# Reading an antibody interface with a GIY-YIG domain protein

The starting design is an antibody Fv modelled against a bacterial GIY-YIG domain-containing protein, where its loops sit on a mostly helical surface.

Target: MFCRDLFVKTYYVYILASKPNGTLYIGVTSDLIRRVYEHKTGAVPGFTKQYGVHRLVYYEMTSDVHTAIEREKQLKKWNRAWKIDLIERTNLDWRDLSDDLSGSPLSRG

Starting design: VH: QVQLQESGPGLVKPSQTLSLTCSFSGFSLTTSDQGVGWIRQPSGKGLEWLAHIEFDGDTDYNPSLKSRLTISKDTSKNQVSLKITSVTAADTAVYFCARLGFKRPTFDSWGQGTLVTVSS VL: DIQMTQSTSSLSASVGDRVTITCRASQSIRGDVNWYQQKPGKAVKLLIYWANKLQSGVPSRFSGSGSGTDYTLTISSLQQEDFATYFCQQIYSTAFTFGQGTKLEIK

Modelled complex:
Amino acid sequence: MFCRDLFVKTYYVYILASKPNGTLYIGVTSDLIRRVYEHKTGAVPGFTKQYGVHRLVYYEMTSDVHTAIEREKQLKKWNRAWKIDLIERTNLDWRDLSDDLSGSPLSRG
Amino acid sequence: QVQLQESGPGLVKPSQTLSLTCSFSGFSLTTSDQGVGWIRQPSGKGLEWLAHIEFDGDTDYNPSLKSRLTISKDTSKNQVSLKITSVTAADTAVYFCARLGFKRPTFDSWGQGTLVTVSS
Amino acid sequence: DIQMTQSTSSLSASVGDRVTITCRASQSIRGDVNWYQQKPGKAVKLLIYWANKLQSGVPSRFSGSGSGTDYTLTISSLQQEDFATYFCQQIYSTAFTFGQGTKLEIK
Repeated sequence: MFCRDLFVKTYYVYILASKPNGTLYIGVTSDLIRRVYEHKTGAVPGFTKQYGVHRLVYYEMTSDVHTAIEREKQLKKWNRAWKIDLIERTNLDWRDLSDDLSGSPLSRG
Repeated sequence: QVQLQESGPGLVKPSQTLSLTCSFSGFSLTTSDQGVGWIRQPSGKGLEWLAHIEFDGDTDYNPSLKSRLTISKDTSKNQVSLKITSVTAADTAVYFCARLGFKRPTFDSWGQGTLVTVSS
Repeated sequence: DIQMTQSTSSLSASVGDRVTITCRASQSIRGDVNWYQQKPGKAVKLLIYWANKLQSGVPSRFSGSGSGTDYTLTISSLQQEDFATYFCQQIYSTAFTFGQGTKLEIK
């Protein structure tokens, strides 16, 4: 109830890559900066730690948690070529987009 | 040259099952990132996506019609089939098959369509 | 399901006109929009993908734009062969919903 008037919760659907045209990982989070930091430092056990998949190559935002979850499920089903084309639509050079995110105390995870 | 051609019964009686076949050439469902979809258009109306099937057998269906639809493929014959059960007059339409794109989720090559009329 | 609304069902124009066709999504779809052209007796043709990318072989007078919920297809100088029905399609969800179509007619 409190603080609903001025704050819209943001959900992120994102793609990590091991390298340009490398192994891909799709995730969803409410705190992109922290989640990417956790992936990069190995604080999250599982696939991305095991295969070194830490470069943030794509993300999108929504205020609707159900939209974010369904979008993550859809992208996980997409063919690899479709995911690559989506990434390259906005990030042709596969640049690590985490460099554009502001650092914060929460990203130390 | 990518080509797709629909074949169907022309006329189907209400409550029966409508069966359609898409025969295609110039591509194969043995490679990744390709699929075939079905789209229909009632006379004077817009396009309605029905289903698609991909090279690996993954399928997606229009949720409003899902209980009545079955899409399947025969990769060795370069054919994709669609069945619609319990048809009514609302299923009268031109039925198209189309290639679901290799690189992106587009219908990038279409057949000419086949008319199916549901009538007693 | 994501609904795609083409509020104009029919549009009259003359050769040489600049024509804009609009499509609205029921939620933000972030540019996951294709545009198609349908002419009687012809196979449906893909024109635009990713909202603004021109498909190979499509004349440069066609362009797409938009973001969020609002998308447009523009024909910068209408030609005789451009009289057709135009459909938008969302690919943001698995349902791949089309708009109702906009028929472009000779004035």

Binder residues are marked HC (heavy chain) or LC (light chain) and numbered sequentially along each chain; unmarked residues are the target's. CDR-H3 lies against Trp78, Trp82 and Asp85, while two CDR-H2 aspartates pair with Lys77. The light chain reaches Glu60, Arg71, Gln74 and Arg89.

All structures and effects described here come from computation, not measurement. Each variant is built on and compared with the template, the best design up to that point.

## 1. LC Tyr92Phe

What follows from removing this CDR-L3 hydroxyl?

Result: A predicted loss. Phenylalanine still rests against Thr67 and Arg71, but the hydrogen bond to Glu60 and a backbone bond to Arg71 disappear. The hydroxyl probably helps seat the loop.

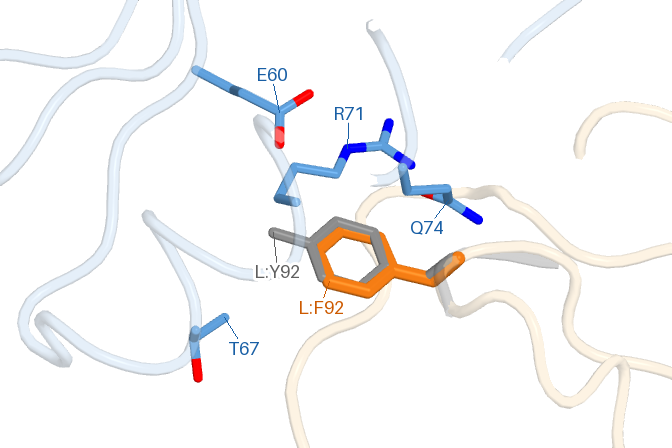
LC Tyr92Phe (old side chain gray, new orange) with target Glu60, Thr67, Arg71 and Gln74 (blue). Each close-up shows one of several predicted models, with close polar atoms joined by dashes; the description keeps to bonds found in a majority of the models.

## 2. LC Asp32Met

How does methionine compare with aspartate in CDR-L1?

Result: It is predicted to destabilize the complex greatly. Aspartate forms salt bridges with Arg71 and Arg89, whereas the variant cannot be placed reliably. A long nonpolar chain seems ill suited beside two arginines.

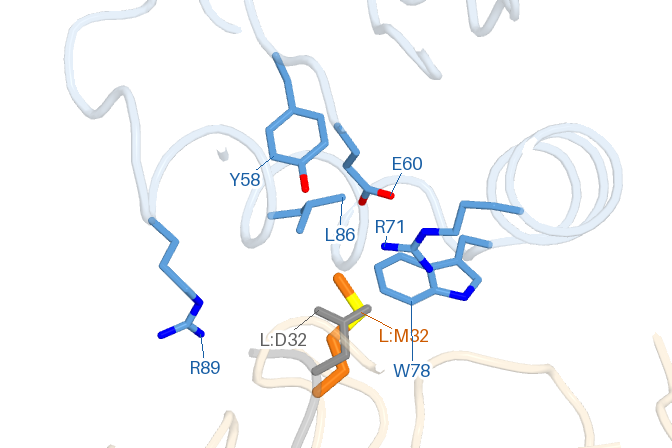
LC Asp32Met with Arg71, Trp78, Leu86 and Arg89.

## 3. HC Phe102Pro + LC Asp32Asn

What happens when a CDR-H3 proline accompanies a CDR-L1 amide?

Result: The pair is predicted to be helpful and joins the template. HC Phe102 only grazes Ala81 and Trp82; the proline's backbone hydrogen-bonds to Trp82, taking over from HC Gly101. LC Asn32 exchanges the salt bridges for a hydrogen bond to Arg71. Neither replacement is tested alone, so the credit cannot be divided.

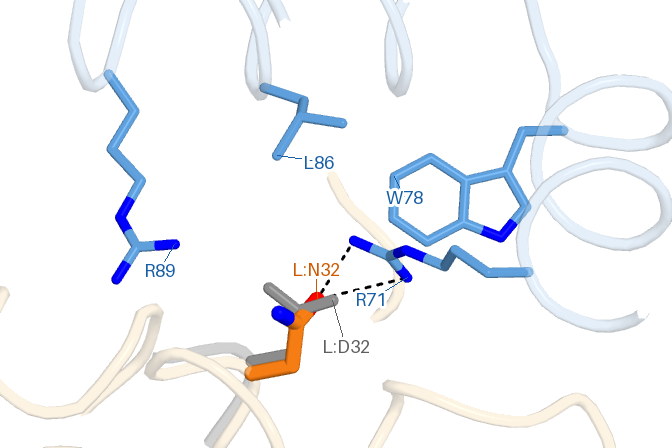
LC Asp32Asn beside Arg71, Trp78, Leu86 and Arg89.

## 4. LC Asn32Arg

What does a positive charge do here?

Result: The predicted effect is strongly negative. Asparagine hydrogen-bonds to Arg71, but arginine yields no dependable structure. Its length and its charge near Arg71 and Arg89 are plausible causes.

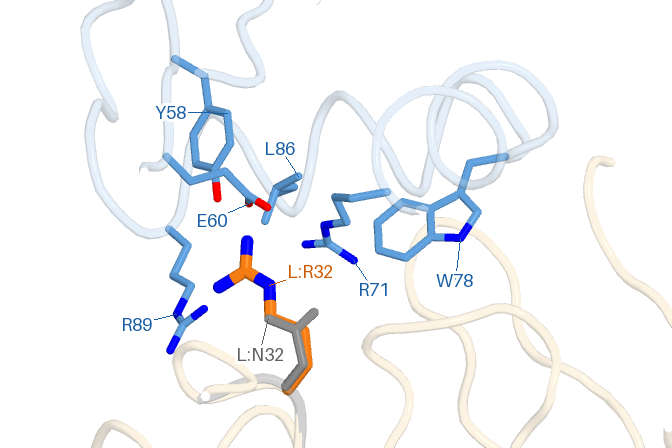
LC Asn32Arg laid onto the template's pose, near Glu60, Arg71 and Arg89.

## 5. LC Thr94Leu

How does leucine fare at this CDR-L3 position?

Result: A large predicted loss. Threonine sits against Gln74, which leucine hardly contacts, and the backbones of LC Ile91 and LC Ser93 lose their hydrogen bonds to it. The larger side chain may displace the loop.

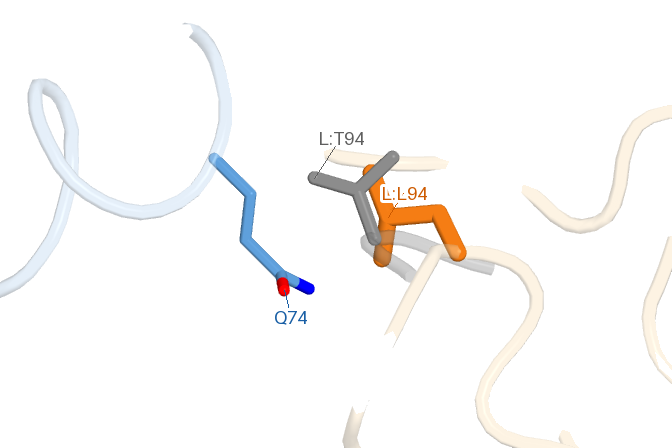
LC Thr94Leu beside Gln74.

## 6. HC Leu100Met

Does it matter which hydrophobic side chain occupies this CDR-H3 site?

Result: By the model, the methionine variant is far less likely to bind. Leucine presses against Trp82; with methionine, the antibody's placement becomes uncertain. Leucine's particular shape may suit the indole ring.

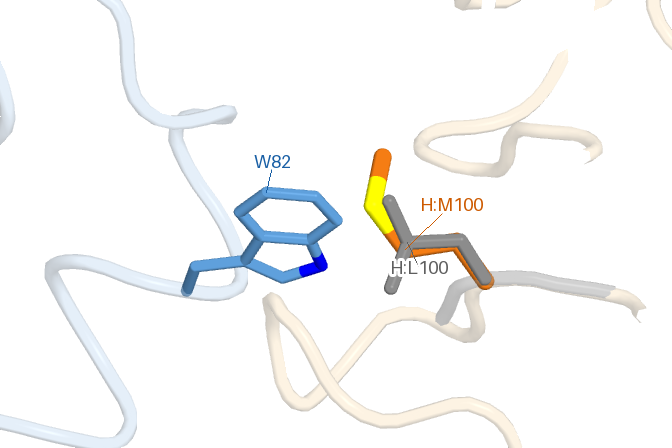
HC Leu100Met laid onto the template's pose, beside Trp82.

## 7. HC Arg104His + LC Thr94Ser

What comes of a smaller polar residue in each CDR3?

Result: Together they are predicted to be harmful. Histidine replaces the Asp85 salt bridge with a hydrogen bond and adds a backbone bond to Trp82. Serine scarcely meets Gln74, and HC Pro105 loses its packing against Trp78. Either replacement could be responsible.

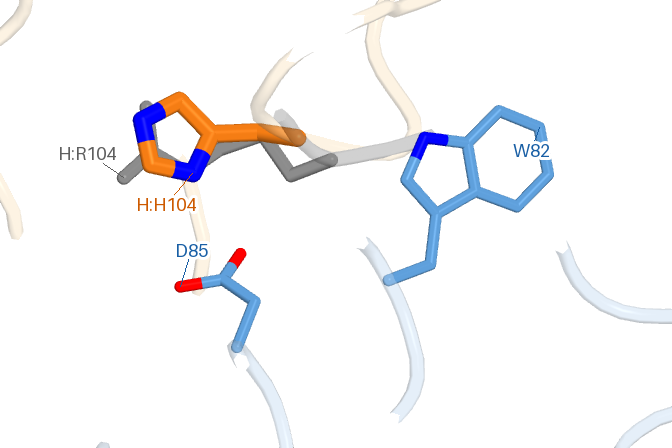
HC Arg104His with Trp82 and Asp85.

## 8. HC Pro105Ile

What if isoleucine replaces this CDR-H3 proline?

Result: The model predicts severe destabilization. Proline nestles against Trp78 and Trp82, while the variant has no trustworthy arrangement. The ring probably both fits the tryptophans and constrains the loop.

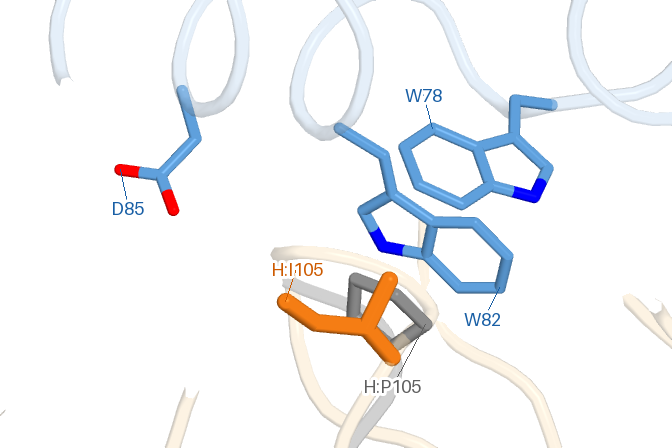
HC Pro105Ile laid onto the template's pose, with Trp78, Trp82 and Asp85.

## 9. HC Asp58Phe

What is the effect of trading a CDR-H2 acid for an aromatic ring?

Result: A predicted gain, so the template takes HC Phe58. The salt bridge to Lys77 gives way to packing against that lysine. Elsewhere, LC Ile91 now contacts Trp78 and LC Thr94 hydrogen-bonds to Gln74, although HC Pro102 loses its bond to Trp82. The ring may cover the lysine's hydrocarbon stem while HC Asp60 balances its charge.

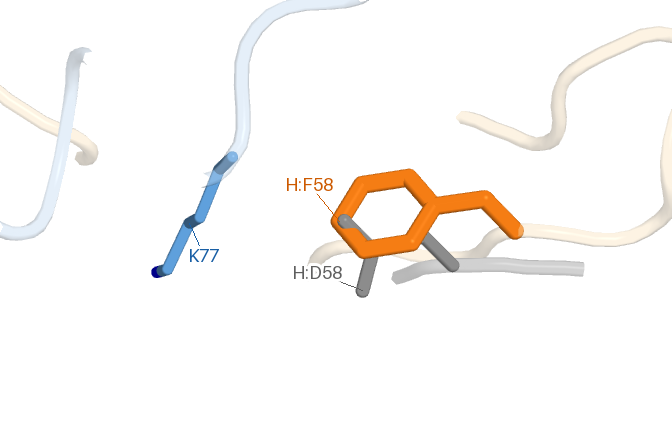
HC Asp58Phe beside Lys77.

## 10. HC Leu100Val + LC Phe96Ile

How do two smaller hydrophobic residues compare?

Result: Their predicted effect is strongly negative. In the template, HC Leu100 leans on Trp82 and LC Phe96 only brushes Gln74. The variant's placement is unreliable. Valine may fall short of Trp82, but the light-chain replacement could also contribute.

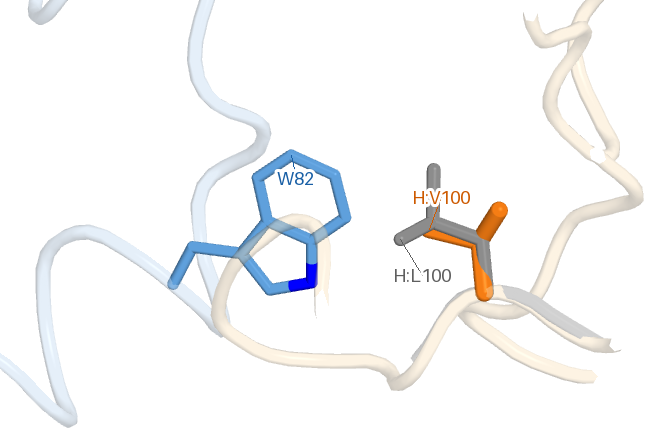
HC Leu100Val laid onto the template's pose, beside Trp82.

## 11. LC Thr94Ser

What does serine do on its own?

Result: It is predicted to be very harmful. Threonine now hydrogen-bonds to Gln74 and Lys77, and serine gives no convincing complex despite keeping a hydroxyl. Threonine's methyl may orient that group. Variant 7 suffers less, but has a different template and a second replacement.

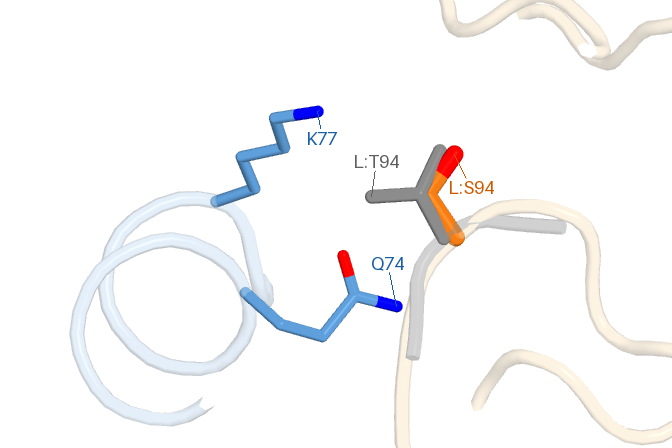
LC Thr94Ser laid onto the template's pose, with Gln74 and Lys77.

## 12. HC Arg104Met

What happens if this side chain stays long but turns neutral?

Result: The predicted loss is large. Arginine both lies against Asp85 and pairs with its charge. Methionine cannot form that salt bridge, which may be why the model settles on no clear arrangement.

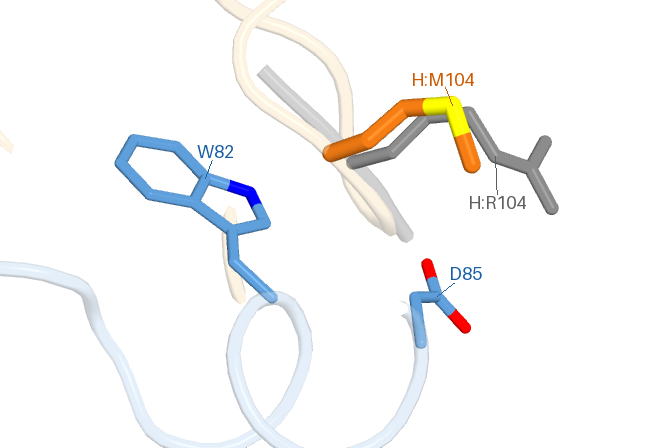
HC Arg104Met with Trp82 and Asp85.

## 13. HC Arg104Val

How does a short, branched residue fare there?

Result: Valine is predicted to destabilize the complex sharply. It keeps contact with Asp85 but lacks the salt bridge. Hydrogen bonds from HC Glu54 to Asn79 and LC Thr94 to Lys77 also vanish. Packing alone appears insufficient here.

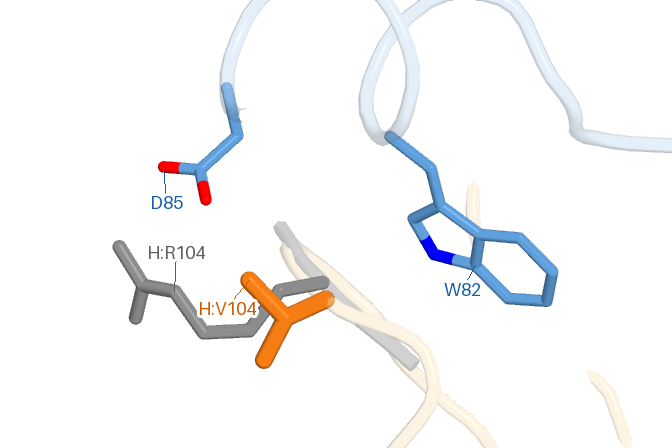
HC Arg104Val beside Trp82 and Asp85.

## 14. HC Pro102Ala + LC Tyr92Trp

What follows from alanine in CDR-H3 and a larger ring in CDR-L3?

Result: The model makes binding much less likely. In the template, HC Pro102 only skims Ala81 and Trp82, while LC Tyr92 engages Glu60, Thr67 and Arg71. With no reliable structure for the pair, added flexibility and crowding both remain possible explanations.

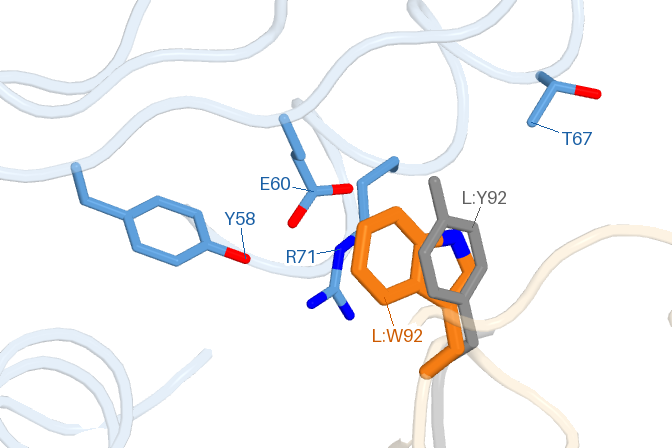
LC Tyr92Trp laid onto the template's pose, near Glu60, Thr67 and Arg71.

## 15. LC Thr94Val

What if a methyl takes the place of threonine's hydroxyl?

Result: A large predicted loss follows. Valine has nearly the same shape, but loses the hydrogen bonds to Gln74 and Lys77 and makes only glancing contact with Glu70 and Gln74. This suggests the site needs polarity as well as fit.

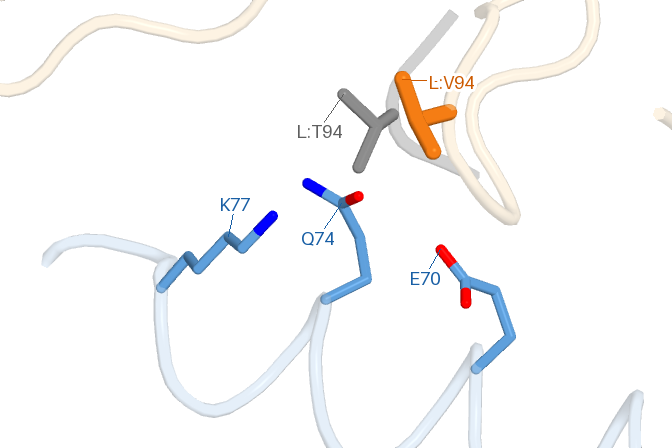
LC Thr94Val with Glu70, Gln74 and Lys77.

## 16. HC Arg104Trp + LC Ile91Tyr

How does the interface respond to two new aromatic residues?

Result: They are predicted to be highly harmful. HC Arg104 pairs with Asp85 and LC Ile91 rests on Trp78, but the variant's contacts are too uncertain to read. Lost charge would fit the other HC Arg104 variants, though tyrosine's share is unknown.

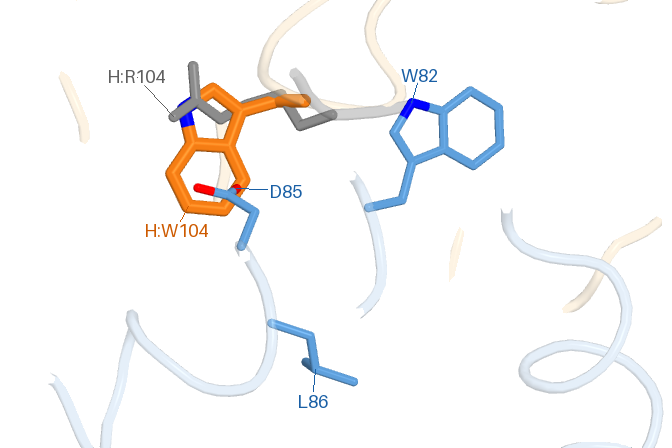
HC Arg104Trp laid onto the template's pose, with Trp82, Asp85 and Leu86.

## 17. LC Arg30Ile

What does isoleucine do in place of this CDR-L1 arginine?

Result: It is predicted to stabilize the complex and is kept. Both residues lie against Glu60 and bond to Arg89 through the backbone, so local contacts do not explain the gain. Farther away, HC Pro102 recovers its backbone hydrogen bond to Trp82.

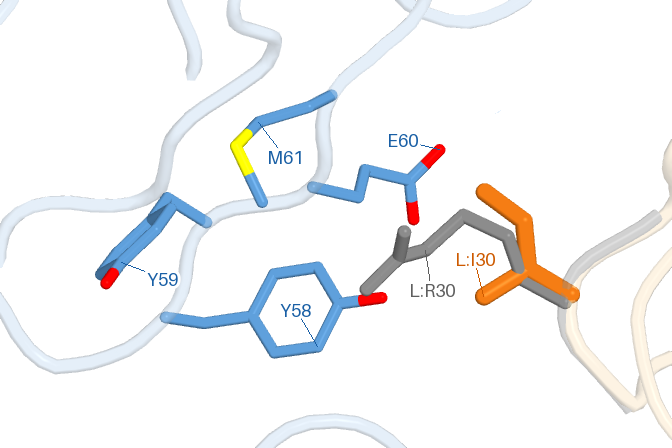
LC Arg30Ile with Tyr58, Tyr59, Glu60 and Met61.

## The resulting design

Variant 17 is the best overall, a large predicted gain over the start. It carries HC Asp58Phe + HC Phe102Pro + LC Arg30Ile + LC Asp32Asn, and its interface is modelled with confidence.

Final design: VH: QVQLQESGPGLVKPSQTLSLTCSFSGFSLTTSDQGVGWIRQPSGKGLEWLAHIEFDGFTDYNPSLKSRLTISKDTSKNQVSLKITSVTAADTAVYFCARLGPKRPTFDSWGQGTLVTVSS VL: DIQMTQSTSSLSASVGDRVTITCRASQSIIGNVNWYQQKPGKAVKLLIYWANKLQSGVPSRFSGSGSGTDYTLTISSLQQEDFATYFCQQIYSTAFTFGQGTKLEIK

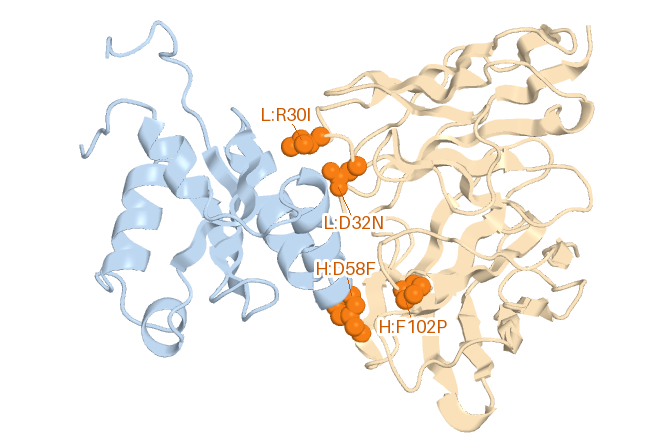
The final complex, target pale blue and binder pale orange, with side chains that differ from the start as orange spheres.

## What this target wants

In CDR-H3, the predictions favor closely fitting nonpolar residues, HC Leu100 against Trp82 and HC Pro105 against both tryptophans, with positively charged HC Arg104 facing Asp85. At Lys77 they favor aromatic HC Phe58 alongside acidic HC Asp60.

On the light chain, they favor LC Thr94, with both hydroxyl and methyl, at Gln74 and Lys77. LC Tyr92 is preferred to phenylalanine against Thr67 and Arg71, although its bond to Glu60 is not among the final contacts. Nonpolar LC Ile30 is preferred to arginine. A short polar residue suits the site facing Arg71, with LC Asn32 supported only in combination with HC Pro102. LC Trp50 covers Trp78, Leu86 and Arg89 but is never varied.

The predictions argue against long side chains at LC position 32, removing the charge of HC Arg104, and assuming that similar residues can stand in for HC Leu100 or LC Thr94.